# Designing a minibinder against UPF0102 protein HY58_16290

The target is UPF0102 protein HY58_16290 from Flavihumibacter.

Target sequence: MRIHLDTGRSGEKLAAEWLSQRGYTILACNWKYGRKEIDIIASLDNILHFIEVKTRRGHGFGMPEEQVTRKKLKNIKTAAEAYLETFPQWRRVQFDIVSIIYAPGGHNIQLLEDIS

Starting binder: ESVEEKIKGKQEGFKNTEKQAKEKLKDPNLSPEKRQEQMEYLQQAQQNHPKIMAKLKKKLEKEKKQQ

Computed backbone of the complex, before any changes:
């Protein structure tokens, strides 16, 4: 049954479930490093994915992927570097966006891989 | 980023990692393969985190002596 949607945290939970159904191992959600946060850290096929979740309802701001600025990507990379110091075995990492667009009757989820 | 900020950030990151890995390991529907991945992930964090913190704490002590 569909998750009862609330704020942006509901979008992140939905994204994690969507990824898990597609074979990803979800390692962390809302992983914090100081004032920075990585929405989802997941692995698939020996690739570590640092994932930003973007949500929009109908005709909100532009396309969700357009909301990941160079500044935001730099912050995510800084947090990812800190994460990788604890897990130095990862040789392949990737930065992705999960885009969720809510509309009447449901939602549309897309994965935009390798945005770095 | 100061050494103090790194220490705080890494402690918060470790707490997040440990809590979430332990919670996932309570899921009875977790496949044996994913369960093993979570166990190794947790063990790795528990082994590496103290080493990283020790290095950072020594660096902080050196910086305080140089002030």
């Amino acid at each position: 049954m569909r998750i009862h949607l609330d704020t942006g945290r509901s979008g992140e939970k939905l994204a994690a479930e969507w990824l898990s159904q597609r074979g990803y191992t979800i390692l962390a959600c809302n992983w914090k490093y100081g004032r920075k946060e990585i929405d989802i850290i997941a692995s698939l096929d020996n690739i570590l994915h640092f994932i930003e979740v973007k949500t929009r309802r109908g005709h909100g701001f532009g396309m969700p992927e357009e909301q990941v600025t160079r500044k935001k990507l730099k912050n995510i990379k800084t947090a990812a570097e800190a994460y990788l110091e604890t897990f130095p075995q990862w040789r392949r990492v990737q930065f992705d966006i999960v885009s969720i667009i809510y509309a009447p009757g449901g939602h549309n989820i897309q994965l935009l891989e390798d945005i770095s | 980023e100061s050494v103090e900020e790194k220490i705080k950030g890494k402690q918060e990151g470790f707490k997040n990692t440990e809590k979430q890995a332990k919670e996932k390991l309570k899921d009875p529907n977790l496949s044996p393969e994913k369960r093993q991945e979570q166990m190794e992930y947790l063990q790795q964090a528990q082994q590496n985190h103290p080493k990283i913190m020790a290095k950072l704490k020594k660096k902080l002590e050196k910086e305080k002596k140089q002030q």

All structures and binding effects here are computed predictions, not experimental measurements.

## Candidate 1

Problem: The starting binder is the first template, the best design so far. What happens when its second helix takes K34R, Y41F and A45S?

Solution: The modelled interface deteriorates. R34 gains hydrogen bonds to target S20, Y24 and T25, and S45 rests against target F87 as alanine does. F41 keeps aromatic packing but lacks the hydroxyl that bonds to target Y83. That loss may matter, though the mutations are not tested separately.

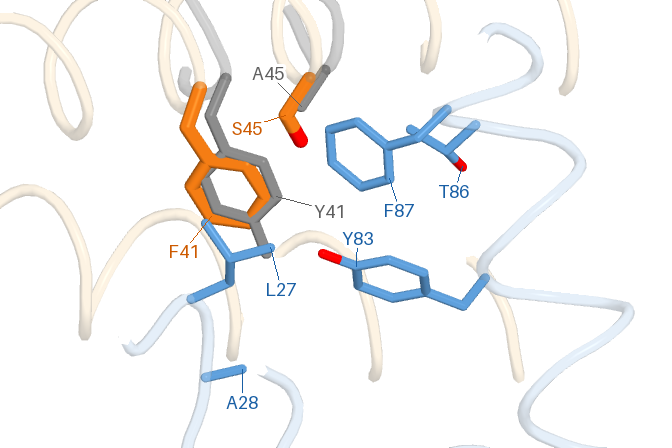
Y41F and A45S near target L27, Y83 and F87, with old side chains gray, new ones orange and target residues blue. The close-ups each come from a single predicted structure, whose polar contacts are dashed; the discussion ignores those that don't recur across predictions.

## Candidate 2

Problem: How does the template respond to E1P, Q20K and Y41Q?

Solution: The modelled interface deteriorates, and no reliable binding position emerges. In the template, E1 bonds to target Y33, Q20 bonds to the target's C29 backbone, and Y41 lies against target L27 and F87. All three contact points change together, so the cause is unclear.

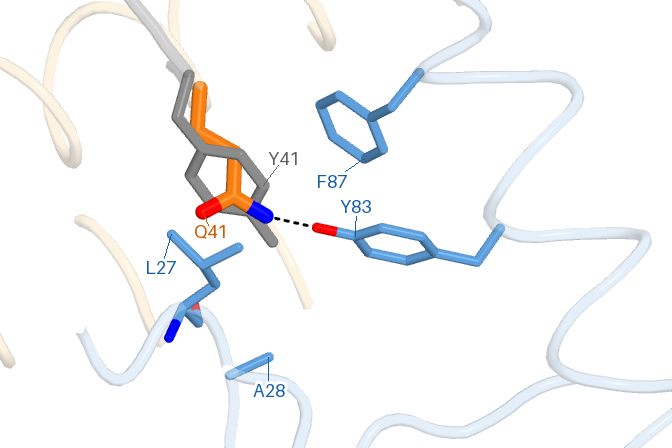
Y41Q with target L27, A28, Y83 and F87.

## Candidate 3

Problem: What does G9K do in the first helix?

Solution: The modelled interface holds about level, and the template stays. Glycine only grazes the target, whereas lysine packs against target Y33 and G34. Meanwhile, binder E12 loses contact with target K32, and binder K24 loses its bond to target I26, perhaps offsetting the gain.

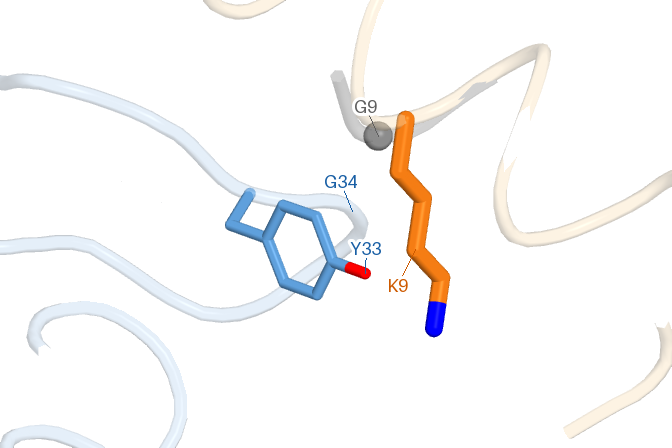
G9K beside target Y33 and G34.

## Candidate 4

Problem: What follows from K10Q, also in the first helix?

Solution: The modelled interface improves greatly, and this candidate becomes the template. Lysine packs against target Y33, bonds to the A82 backbone and forms a salt bridge with E85. Glutamine merely brushes target Y33, A82 and T86, so the contacts do not explain the gain. Possibly, stripping water from lysine's charge costs more than its salt bridge repays.

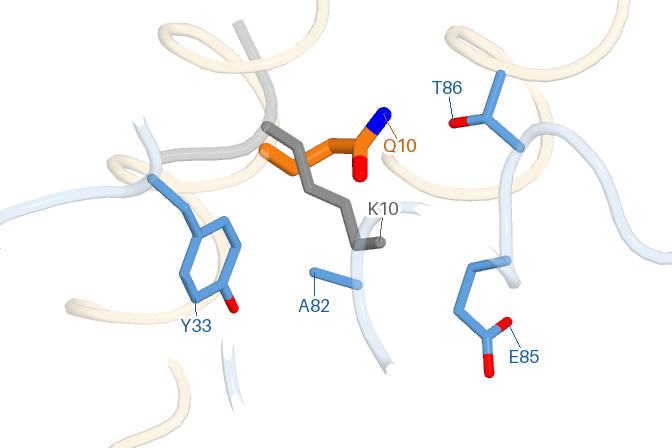
K10Q among target Y33, A82, E85 and T86.

## Candidate 5

Problem: With Q10 in place, how do E1M, Q20Y and I52R fare?

Solution: The modelled interface deteriorates sharply, leaving the binder's placement uncertain. A bulky ring replaces the Q20 amide that bonds to target C29, a charge replaces I52 against target E85 and T86, and position 1 loses the carboxylate that bonds to target Y33. Any of these could contribute.

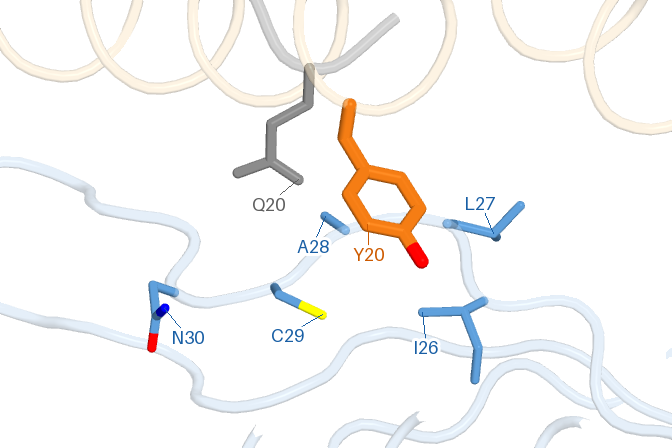
Q20Y near target residues I26 through N30.

## Candidate 6

Problem: What is the effect of combining G9V, K24M and Q44D?

Solution: There is a large deterioration in the modelled interface, with no dependable docking arrangement. Methionine cannot replace the K24 side chain's hydrogen bonds to the backbone of target I26 and L27. Aspartate puts a shorter, charged group where Q44 meets target F87 and Q89, and valine adds bulk near target Y33. Their separate effects are unknown.

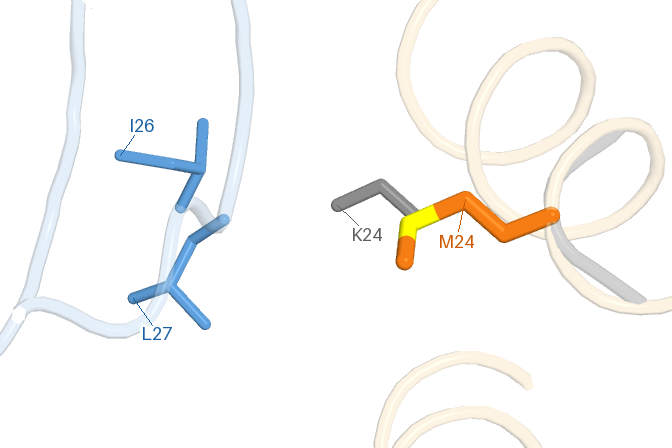
K24M near target I26 and L27, with the candidate superimposed on the template.

## Candidate 7

Problem: Where do Q10M, G13A and I52Y take the design?

Solution: The modelled interface deteriorates. M10 packs against target Y33 and A82, while Y52 keeps target E85 but loses T86. A13 touches target W31 without the backbone hydrogen bond that glycine makes, and nearby binder E12 and N16 lose contacts too. The added methyl may hold the helix away from the target's strand, although G13A is not tested alone.

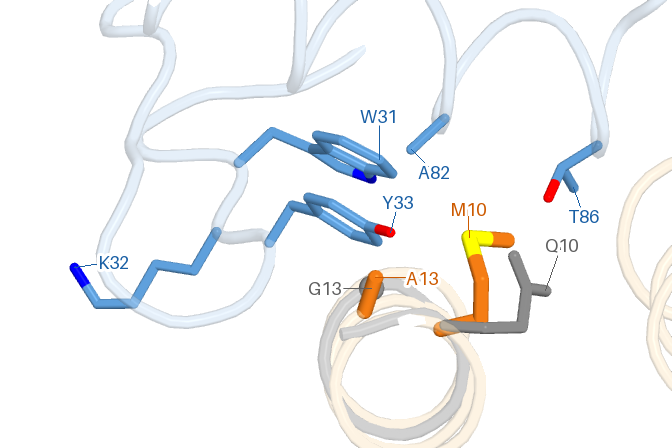
Q10M and G13A with target W31, K32, Y33, A82 and T86.

## Candidate 8

Problem: What comes of Q38M in the second helix?

Solution: This mutation makes the modelled interface deteriorate. Glutamine has no persistent target contact, and methionine only skims target T25, I26 and L27. Binder K24 also loses its bond to the L27 backbone, suggesting that slight nonpolar contact is a poor trade here.

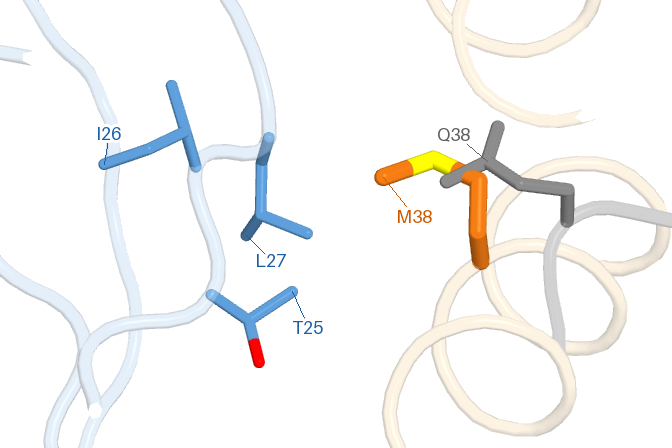
Q38M beside target T25, I26 and L27.

## Candidate 9

Problem: How do E1M, E12K and K24I act together?

Solution: The modelled interface deteriorates severely. M1 still packs against target Y33, without glutamate's hydrogen bond. K12 loses the bond to the target's G34 backbone and brings positive charge beside target K32. I24 makes no lasting contact, giving up the bonds to target I26 and L27. These lost polar pairings plausibly contribute, but cannot be ranked.

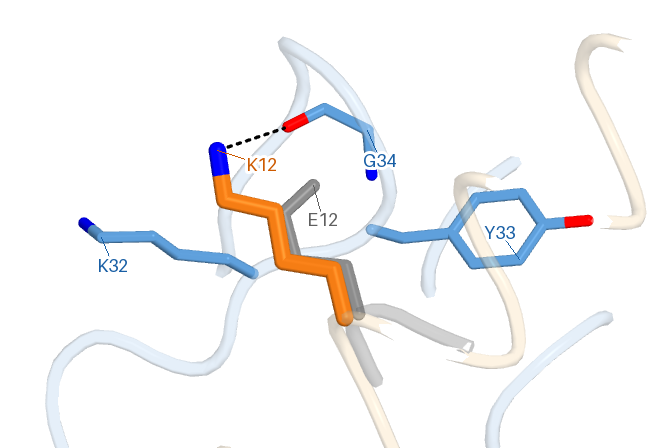
E12K with target K32, Y33 and G34.

## Candidate 10

Problem: What if E1M comes with T17I and Q44A?

Solution: The modelled interface deteriorates steeply. I17 packs among target W31, Y83 and F87 but cannot make threonine's hydrogen bond to W31. M1 and A44 likewise keep their packing while losing bonds to target Y33 and Q89, respectively. Nonpolar contact apparently fails to replace at least one of these bonds.

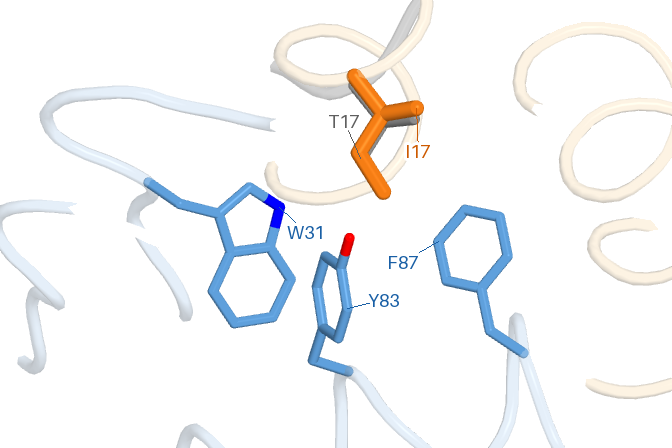
T17I among target W31, Y83 and F87.

## Candidate 11

Problem: What if E1M comes with Q10H and N16I?

Solution: The modelled interface improves, and all three mutations enter the template. H10 packs against target Y33, A82 and E85, where glutamine makes only glancing contacts. I16 extends asparagine's contact with target W31 to K32, and M1 stays against target Y33. Binder G13 and Y41 gain bonds to the target backbone, though binder K24 loses one. Closer packing may be responsible, but no single mutation can be credited.

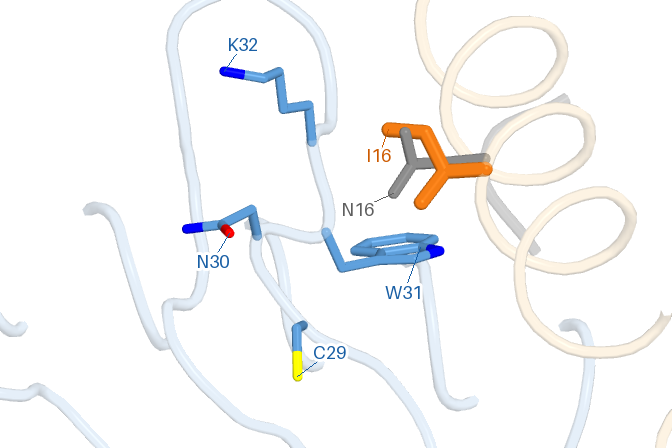
N16I beside target C29, N30, W31 and K32.

## Candidate 12

Problem: How does this template take N48H in its second helix?

Solution: The modelled interface deteriorates. Histidine preserves asparagine's packing and backbone hydrogen bond at target T86, and also reaches P88. Further hydrogen bonds appear elsewhere, so the contacts leave the decline unexplained.

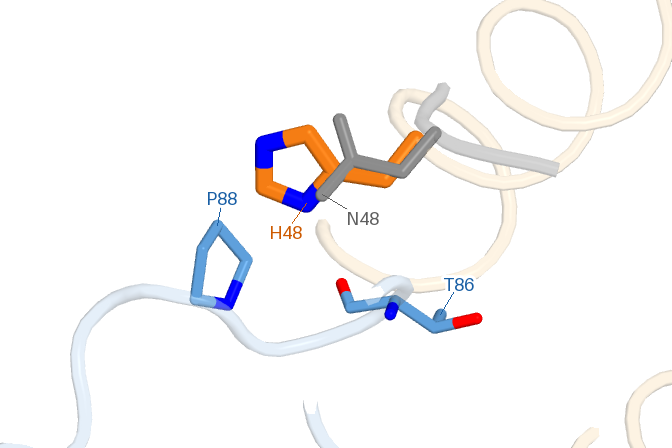
N48H next to target T86 and P88.

## Candidate 13

Problem: What results from K6S, G9H and E37M?

Solution: The modelled interface deteriorates heavily, and the binder cannot be placed reliably. In the template, K6 and G9 sit lightly near target Y33, and E37 has no consistent contact. These sparse contacts offer no clear explanation, and simple crowding at position 9 is doubtful because lysine is tolerated there.

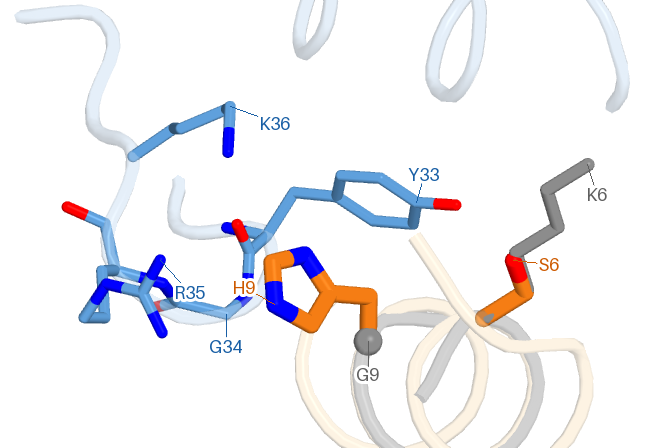
G9H and K6S near target Y33, G34, R35 and K36, with the candidate superimposed on the template.

## Candidate 14

Problem: What do Q20L, K34E and Y41G do?

Solution: A major deterioration of the modelled interface follows, and the binder docks differently. L20 now meets target R56, G41 grazes target F61 and G62, and E34 loses lysine's faint contact with target T25. Removing both Q20's bond to target C29 and Y41's packing and hydrogen bonds probably unseats the binder.

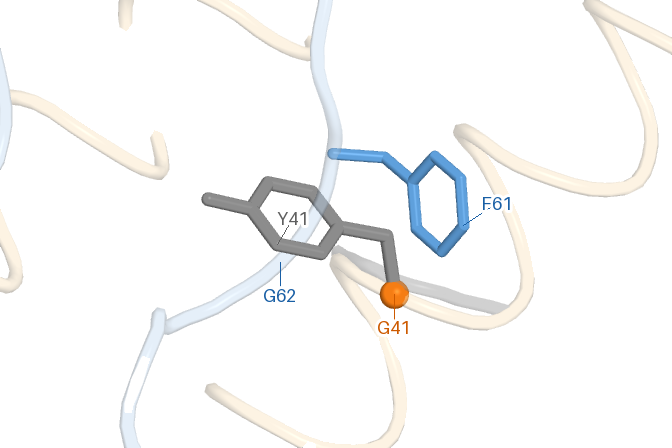
Y41G with target F61 and G62, shown with the two designs superimposed.

## Candidate 15

Problem: How does the template fare with E12Q, E37K and Q44A?

Solution: The modelled interface is essentially unchanged in quality, so the template is kept. Q12 preserves glutamate's packing on target K32 and its bond to the G34 backbone. K37 newly touches target T25, while A44 keeps target F87 but loses the bond to Q89. Neither that bond nor the charge at position 12 seems essential, although gains could mask losses.

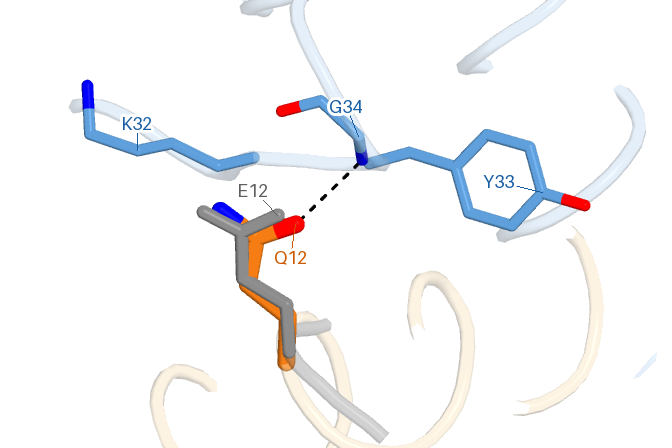
E12Q beside target K32, Y33 and G34.

## Candidate 16

Problem: What happens with Q20V in the first helix?

Solution: The modelled interface deteriorates drastically, and the binder shifts to another pose. Valine's side chain cannot reproduce glutamine's bond to the target's C29 backbone, and it ends up against target S20 and Q21. This lone mutation suggests that binder Q20 anchors the pose, consistent with the declines in the candidates carrying lysine, tyrosine or leucine there.

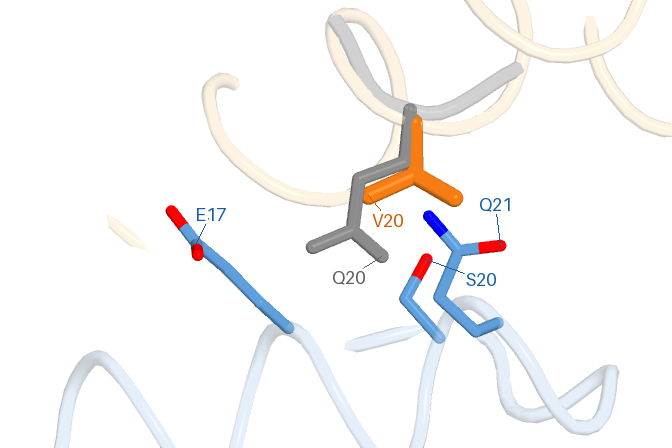
Q20V with target E17, S20 and Q21, shown with the two designs superimposed.

## What the target wants from a binder

The best design is candidate 11, which differs from the start by E1M, K10H and N16I. Its modelled interface is greatly improved and is predicted with confidence.

Final binder: MSVEEKIKGHQEGFKITEKQAKEKLKDPNLSPEKRQEQMEYLQQAQQNHPKIMAKLKKKLEKEKKQQ

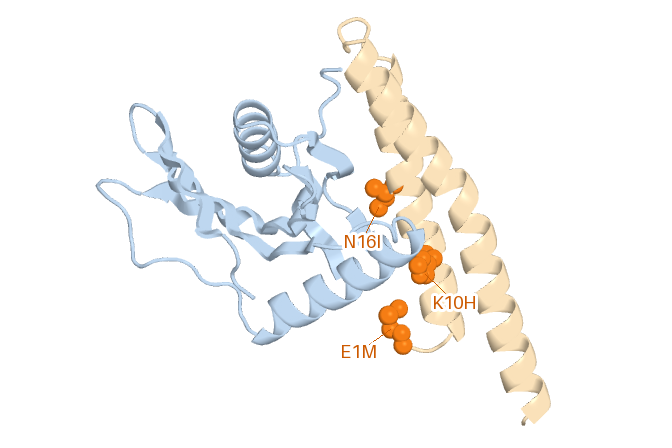
The final complex, with the target pale blue, the binder pale orange and side chains that differ from the start as orange spheres.

The predictions favor a first helix that hydrogen-bonds along the target's stretch from I26 to G34. Binder Q20 is the best-supported anchor. Evidence from combined mutations also favors glutamate or glutamine at 12, glycine at 13, threonine at 17 and lysine at 24. Position 10 does better with glutamine or histidine than with lysine, with histidine tested only alongside nonpolar M1 and I16, which cover target Y33 and W31.

On the second helix, the predictions favor Y41, whose ring and hydroxyl engage target L27, Y83 and F87. Small A45 rests against target F87, N48 bonds to T86, and nonpolar I52 covers E85 and T86. Position 44 appears to tolerate alanine.

The predictions discourage replacing Q20, removing Y41's ring or hydroxyl, and introducing methionine at 38 or histidine at 48. They also caution against trading the first helix's bonds to the target backbone for nonpolar bulk, or assuming that an extra contact or salt bridge makes a better design.